Engineer: The target is a bacterial phasin domain-containing protein.

Target sequence: MMEQAKFTRQMIEFYKTTFDNTSNATMILQEQTEKMVGLFLEQSPWFPKEGKEAVNEWVKTYKRGRDAYKTSVDESYKKVKEYFANADKAEPIPKTKAGK

Starting binder sequence: SSEKAKKRAKLAKEIQAFLDMIAMQQVKKYVKQLKKQGKLSPMALHVFLFAKGQGIKLDDDAKNEEEALERTLMKAFQPVFDGLAKVMLKLFD

Folding the sequences together gives this model.
């Protein structure tokens, strides 16, 4: 009983860690790639100001959606953690029944 | 015109190649940092499992774990590059 619940929590923790690590990796890569593209646009006289603003606005909108999604996953995970934490407290091992 | 469409298709390919080159440079830098920190294998496990869950096929011909991770991150990152390339292409309308 306790070992099954512990195993289930470990699996959920591993899944969340997988999501966090992969999400962090992609966020770092997105930021670094955006910076390099931005440097290119800044040095290019061929791109009008309106074009640079359009790229920046798209990046801003994409990041907002990405962050909202990550927040949603984080909140769902928190609710799952609270469920298992409360279940551990609410389910004490019953005492052996008294007497015959 | 048809000629304008051909020139635009060529430009789209050049923008995509440029973004792919930049992104791969950043992926290689990130993976090298993981290797220096001793975190390559743990991160690779997470990224490979995530990629399989997303339906991304892992390459069988990668030379080592470092290269496999680089390719997998590029595939997972591809939709972001595709979106950015489309916006950049619109700048040449």
């Amino acid at each position: 009983m306790m070992e099954q619940a512990k195993f289930t929590r470990q699996m959920i923790e591993f899944y969340k860690t997988t999501f966090d690590n992969t999400s962090n990796a992609t966020m770092i890569l997105q930021e670094q790639t955006e910076k390099m593209v931005g440097l290119f646009l800044e040095q290019s006289p061929w791109f009008p100001k309106e074009g640079k603003e359009a790229v920046n606005e798209w990046v801003k909108t994409y990041k907002r959606g990405r962050d909202a999604y990550k927040t949603s996953v984080d909140e769902s995970y928190k609710k799952v953690k609270e469920y298992f934490a409360n279940a551990d407290k609410a389910e004490p091992i019953p005492k052996t029944k008294a007497g015959k | 015109s048809s000629e304008k469409a051909k020139k635009r298709a060529k430009l789209a390919k050049e923008i995509q190649a440029f973004l792919d080159m930049i992104a791969m440079q950043q992926v290689k830098k990130y993976v090298k940092q993981l290797k220096k920190q001793g975190k390559l294998s743990p991160m690779a496990l997470h990224v490979f499992l995530f990629a399989k869950g997303q339906g991304i096929k892992l390459d069988d011909d990668a030379k080592n774990e470092e290269e496999a991770l680089e390719r997998t991150l590029m595939k997972a990152f591809q939709p972001v590059f595709d979106g950015l390339a489309k916006v950049m292409l619109k700048l040449f309308d």

Analyst: All structures here are computer models, and the effects on binding are predicted from them rather than measured.

Engineer: Would you expect L84R to help this binder engage the target?

Analyst: No, it is predicted to hinder engagement. L84, on the binder's third helix, rests against the target's W58. Arginine cannot be placed reliably in the model, so its contacts are unknown. A plausible cost is putting a charge where leucine offers the aromatic ring a nonpolar surface. The starting design remains the running best.

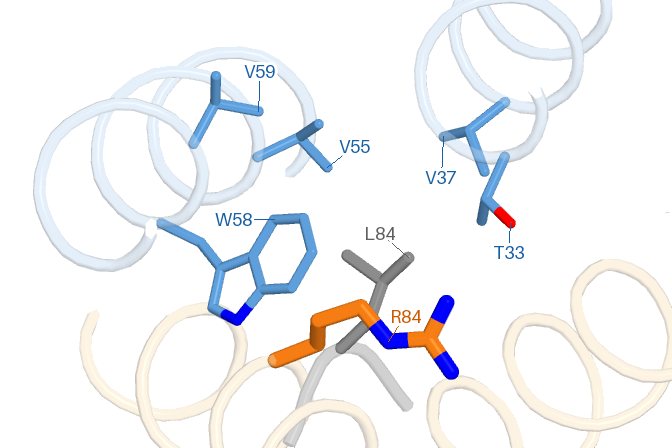
L84R near target T33, V37, V55, W58 and V59, with the old side chain in gray, the new one in orange and target residues in blue. Each close-up shows one of several predicted models, with close polar atoms joined by dashes; the text counts only contacts that most of the models share.

Engineer: Is F77L an upgrade?

Analyst: Yes, a large predicted upgrade, and it becomes the running best. On the third helix, F77 meets target L29 and Q30. Leucine keeps both and adds target T26. On the first helix, binder F18 also gains target V37, and binder I22 gains target F40. The smaller, more flexible side chain is still hydrophobic, and may let the binder settle more closely along the target helix.

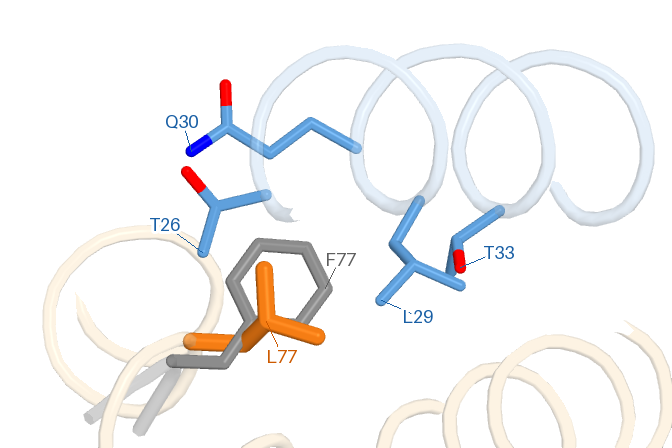
F77L beside target T26, L29, Q30 and T33.

Engineer: Briefly, what does G83V do to binding?

Analyst: Impairs it, by prediction, so glycine stays. G83, on the third helix, only grazes target W58. Valine sits firmly against that ring, and binder F81 picks up target Q30. Those added contacts do not explain the decline.

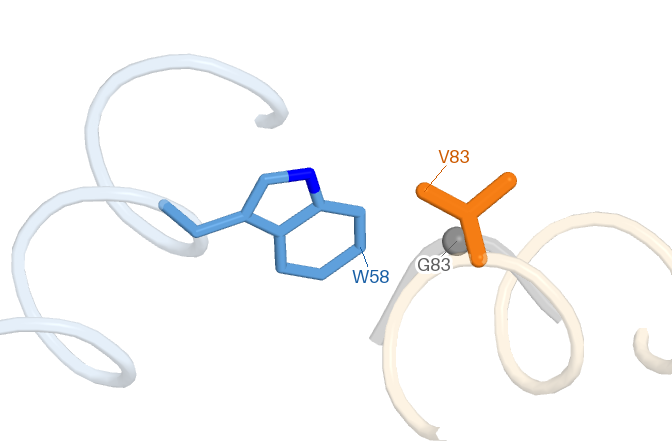
G83V beside target W58.

Engineer: Would M88A tighten or loosen the grip on the target?

Analyst: Loosen it greatly, the models say. M88 reaches from the third helix to target L41, whereas alanine merely brushes target F47. Binder F18 also loses target V37. Cutting a long, nonpolar side chain back to a methyl group probably leaves this hydrophobic patch underfilled. Methionine is kept.

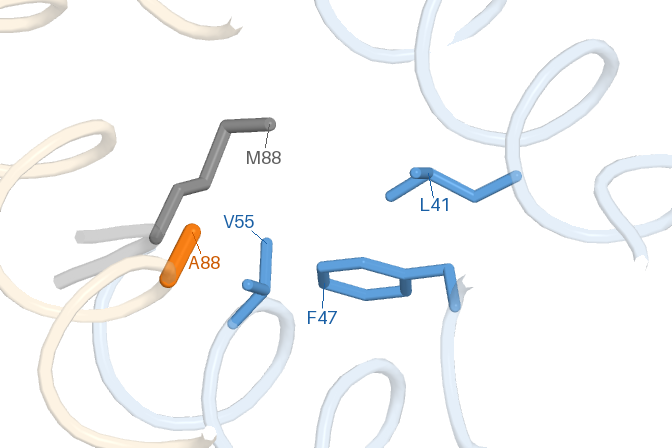
M88A with target L41, F47 and V55.

Engineer: Tell me whether L77T leaves binding better or worse than the running best.

Analyst: Worse, as computed, so L77 carries on. Leucine touches target T26, L29 and Q30, but threonine holds only T26. Binder F18 and L19 also lose target V37, and binder I22 loses target F40. Threonine seems too short and polar for this site, while phenylalanine may be too bulky.

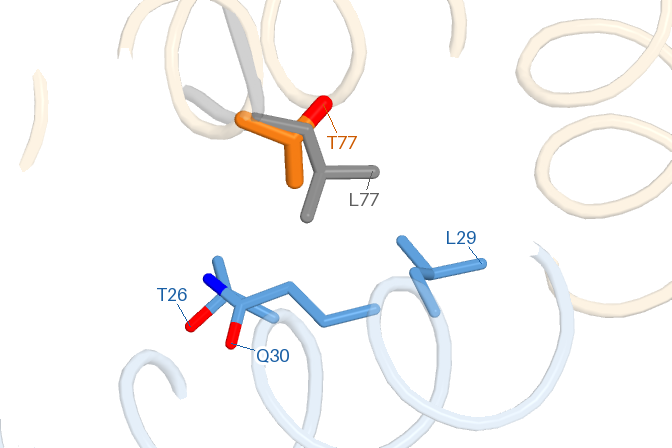
L77T with target T26, L29 and Q30.

Engineer: Would you expect H46N to help engagement?

Analyst: No, I would expect it to hinder binding. H46, on the second helix, lies against target F14, T17, T18 and N21, and hydrogen-bonds to T18 and N21. Asparagine still touches T18 and N21, keeping the bond to N21 and a backbone hydrogen bond to target T22. It gives up F14, T17 and the bond to T18. Although binder V47 gains T22, the small amide apparently cannot replace a ring that both covers surface and forms hydrogen bonds. Histidine stays.

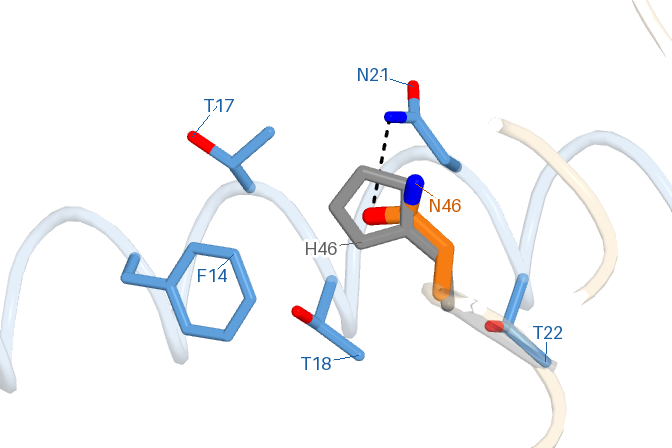
H46N among target F14, T17, T18, N21 and T22.

Engineer: Does F50I count as an upgrade?

Analyst: No, it is a predicted downgrade and is dropped. F50, on the second helix, contacts target F19 and T22. Isoleucine retains both and adds target T18, so the contacts alone do not account for the result. A flat aromatic ring may simply fit beside F19 better than a branched chain.

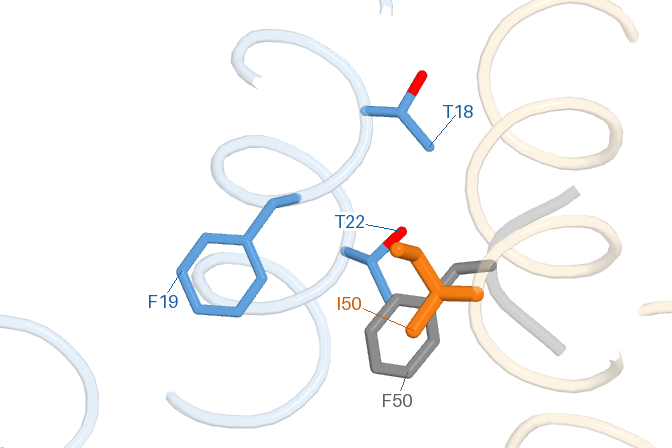
F50I next to target T18, F19 and T22.

Engineer: In brief, how does L73Y affect binding?

Analyst: It sharply impairs predicted binding. L73, on the third helix, leans on target L29. Tyrosine keeps that contact and reaches target A25, but binder H46 no longer packs against target N21, and binder L77 loses target T26. I infer that the larger ring and its hydroxyl push other parts of the interface out of position. Leucine remains.

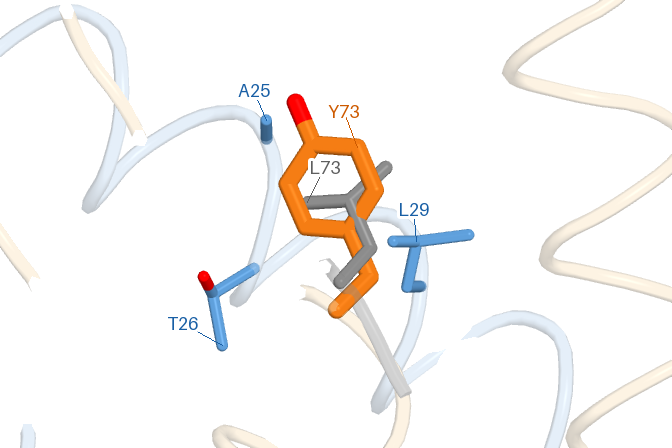
L73Y near target A25, T26 and L29.

Engineer: Would Q26D make the grip tighter or looser?

Analyst: Looser, according to the prediction. Q26, on the first helix, lies along target Q32 and T33. Aspartate keeps Q32 and trades the packing against T33 for hydrogen bonds to its side chain and backbone. A charged group is costly to pull out of water, and these bonds may not repay that cost or make up for the shorter reach. The running best is unchanged.

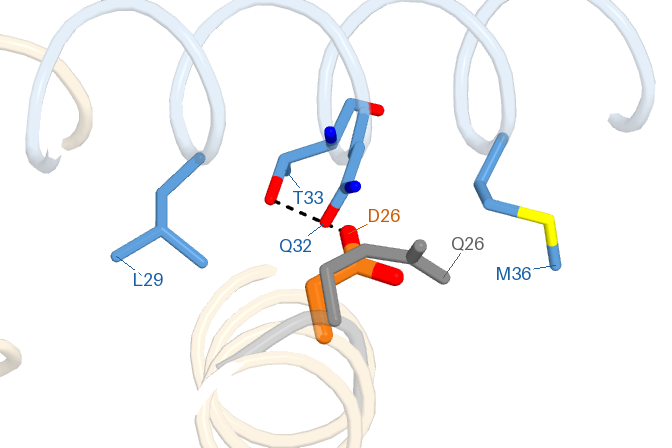
Q26D with target L29, Q32, T33 and M36.

Engineer: And is Q26T better or worse than the running best?

Analyst: Far worse in modelled binding. Threonine keeps target Q32 but touches L29 in place of T33, and binder I22 loses target V37 and F40. Both replacements are shorter than glutamine, which suggests that length matters. Threonine also branches close to the backbone, which may disturb how the first helix sits. Q26 is retained.

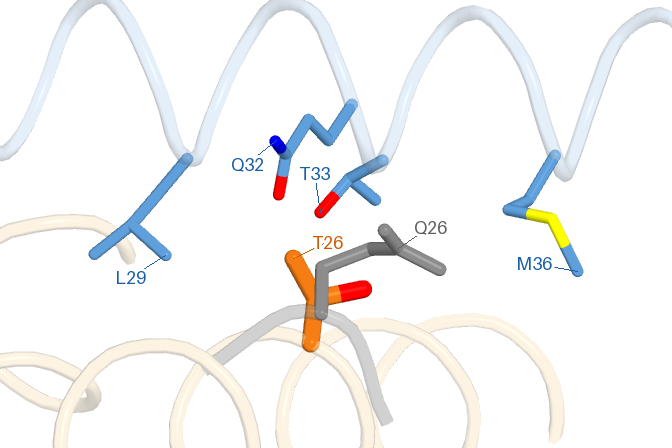
Q26T with target L29, Q32, T33 and M36.

Engineer: Should L84S help the binder engage the target?

Analyst: No, it is expected to hinder engagement severely. In the running best, L84 nestles against target V55 and W58. Serine makes only glancing contact with those and with target V59. Binder M88 gains V55, but a small polar side chain probably leaves too much hydrophobic surface uncovered. L84 stays.

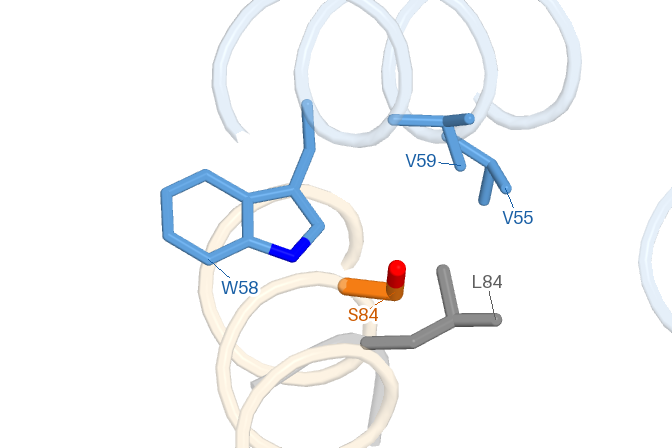
L84S beside target V55, W58 and V59.

Engineer: Is H46Y an upgrade?

Analyst: No, the models make it a downgrade. Tyrosine preserves histidine's contacts with target T17, T18 and N21 and the backbone hydrogen bond to T22. It loses target F14 and the hydrogen bonds to T18 and N21. Taken with the asparagine round, this suggests that the site depends on histidine's particular shape and the placement of its ring nitrogens. H46 is kept.

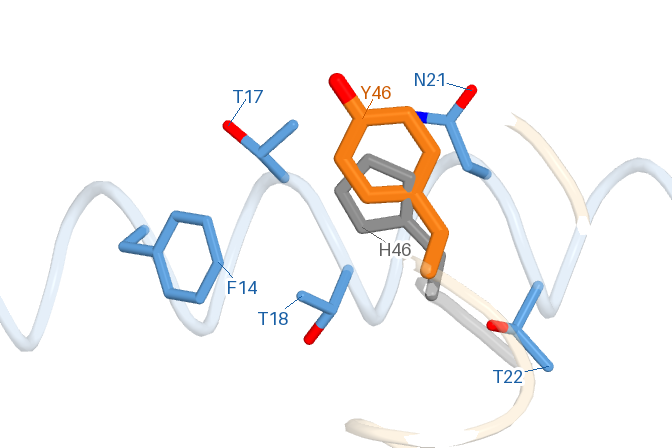
H46Y among target F14, T17, T18, N21 and T22.

Engineer: Briefly: V80W and binding?

Analyst: It improves predicted binding, and joins F77L in the running best. V80, on the third helix, touches target Q30 and Y62. Tryptophan holds both and extends to target T33, E34 and W58. Elsewhere, binder L49 gains target Y15, while binder L19 and F81 lose target V37 and T33, respectively. The broad ring spans two helical stretches of the target, likely filling room that valine leaves open.

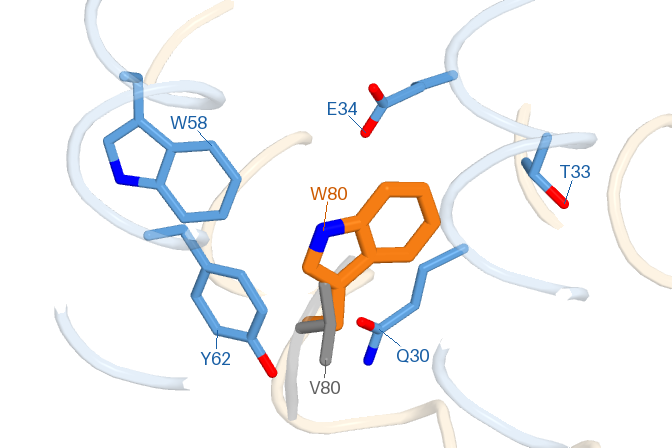
V80W with target Q30, T33, E34, W58 and Y62.

Engineer: Would L84Y tighten or loosen the grip?

Analyst: Likely neither, as computed binding is about equal. With W80 present, binder L84 rests on target W58, and tyrosine adds target V37 and V55. Given the arginine and serine rounds, the position seems to suit a sizeable, uncharged, mostly nonpolar side chain. The extra reach brings no clear benefit, so leucine stays.

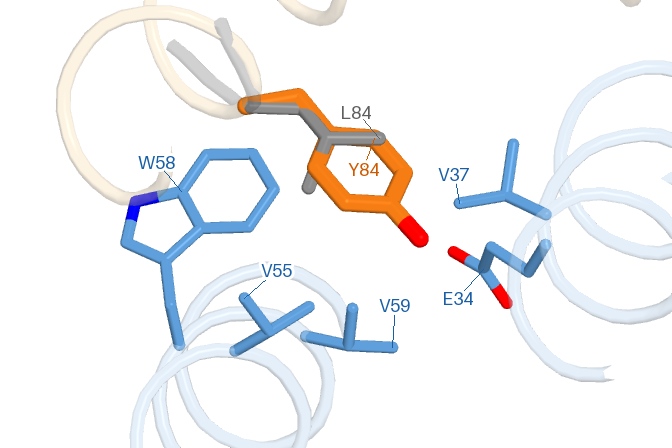
L84Y near target E34, V37, V55, W58 and V59.

Engineer: Tell me whether V47L binds better or worse than the running best.

Analyst: Worse, by prediction, so valine remains. Either side chain at this second-helix position only skims target T22, but with leucine, neighbouring binder H46 loses its backbone hydrogen bond to T22. The mutation may shift the local geometry without adding useful packing.

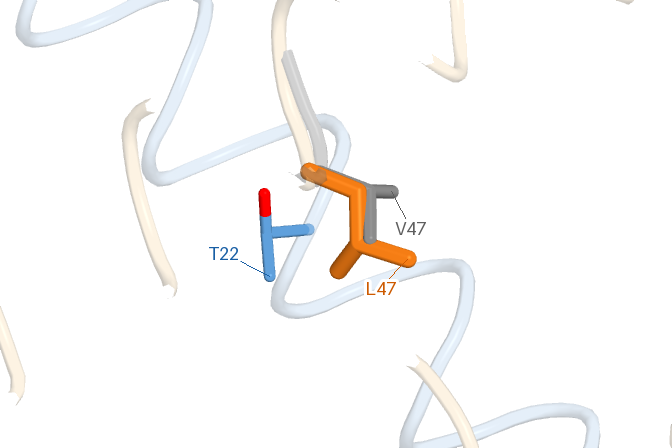
V47L beside target T22.

Engineer: Would you expect L91A to help this binder engage the target?

Analyst: Yes, it is predicted to help, and it enters the running best. L91, near the end of the third helix, contacts target F47 and G51. Alanine keeps F47 and meets target P48 instead of G51. Binder M88 gains target L41 and F47, and binder F92 gains P48. Trimming the side chain plausibly lets its larger neighbours draw closer to the target's loop around F47.

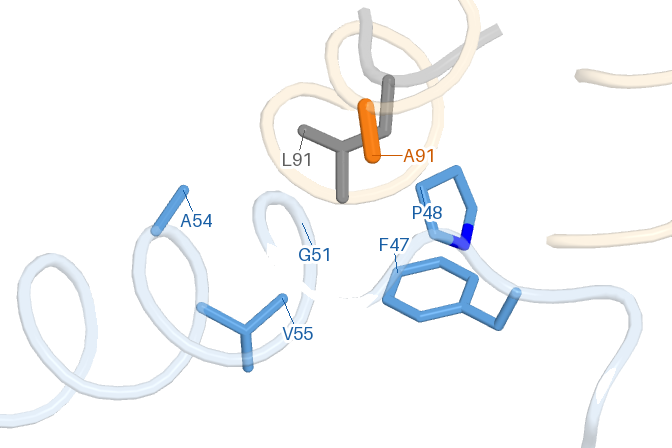
L91A with target F47, P48, G51, A54 and V55.

Engineer: Which design ranks best overall?

Analyst: The one carrying F77L, V80W and L91A. Its predicted binding is far better than the starting design's, and its interface is modelled with confidence.

Its sequence: SSEKAKKRAKLAKEIQAFLDMIAMQQVKKYVKQLKKQGKLSPMALHVFLFAKGQGIKLDDDAKNEEEALERTLMKALQPWFDGLAKVMLKAFD

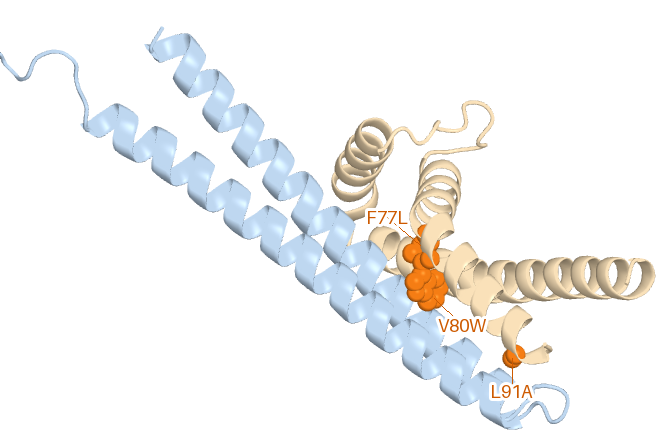
The whole final complex, with the target in pale blue, the binder in pale orange and the side chains changed by F77L, V80W and L91A as orange spheres.

Engineer: What does this target want from a binder?

Analyst: The predictions favor a largely hydrophobic face with each side chain sized to its site. On the binder's third helix, that means leucines at 73 and 77 against target L29, and tryptophan at 80 spanning target Q30 to W58 and Y62. Position 84 takes leucine or tyrosine against target W58, which binder V87 also touches. At the helix end, a long M88, a small A91 and an aromatic F92 gather around target F47.

On the second helix, they favor H46 for its hydrogen bonds to target T18 and N21, with V47 beside it and F50 against target T22. On the first, they favor a long, neutral Q26 along target Q32 and T33. Binder F18 and I22 cover target V37 and F40, and binder V27 and Y30 meet target L29, though no round varies these.

They argue against shrinking 26, 84 or 88, putting threonine or phenylalanine at 77, introducing aspartate at 26 or arginine at 84, replacing H46 or F50, and adding bulk at 47, 73 or 83. Extra contacts alone do not ensure better predicted binding, so judge each side chain also by what its neighbours gain or lose.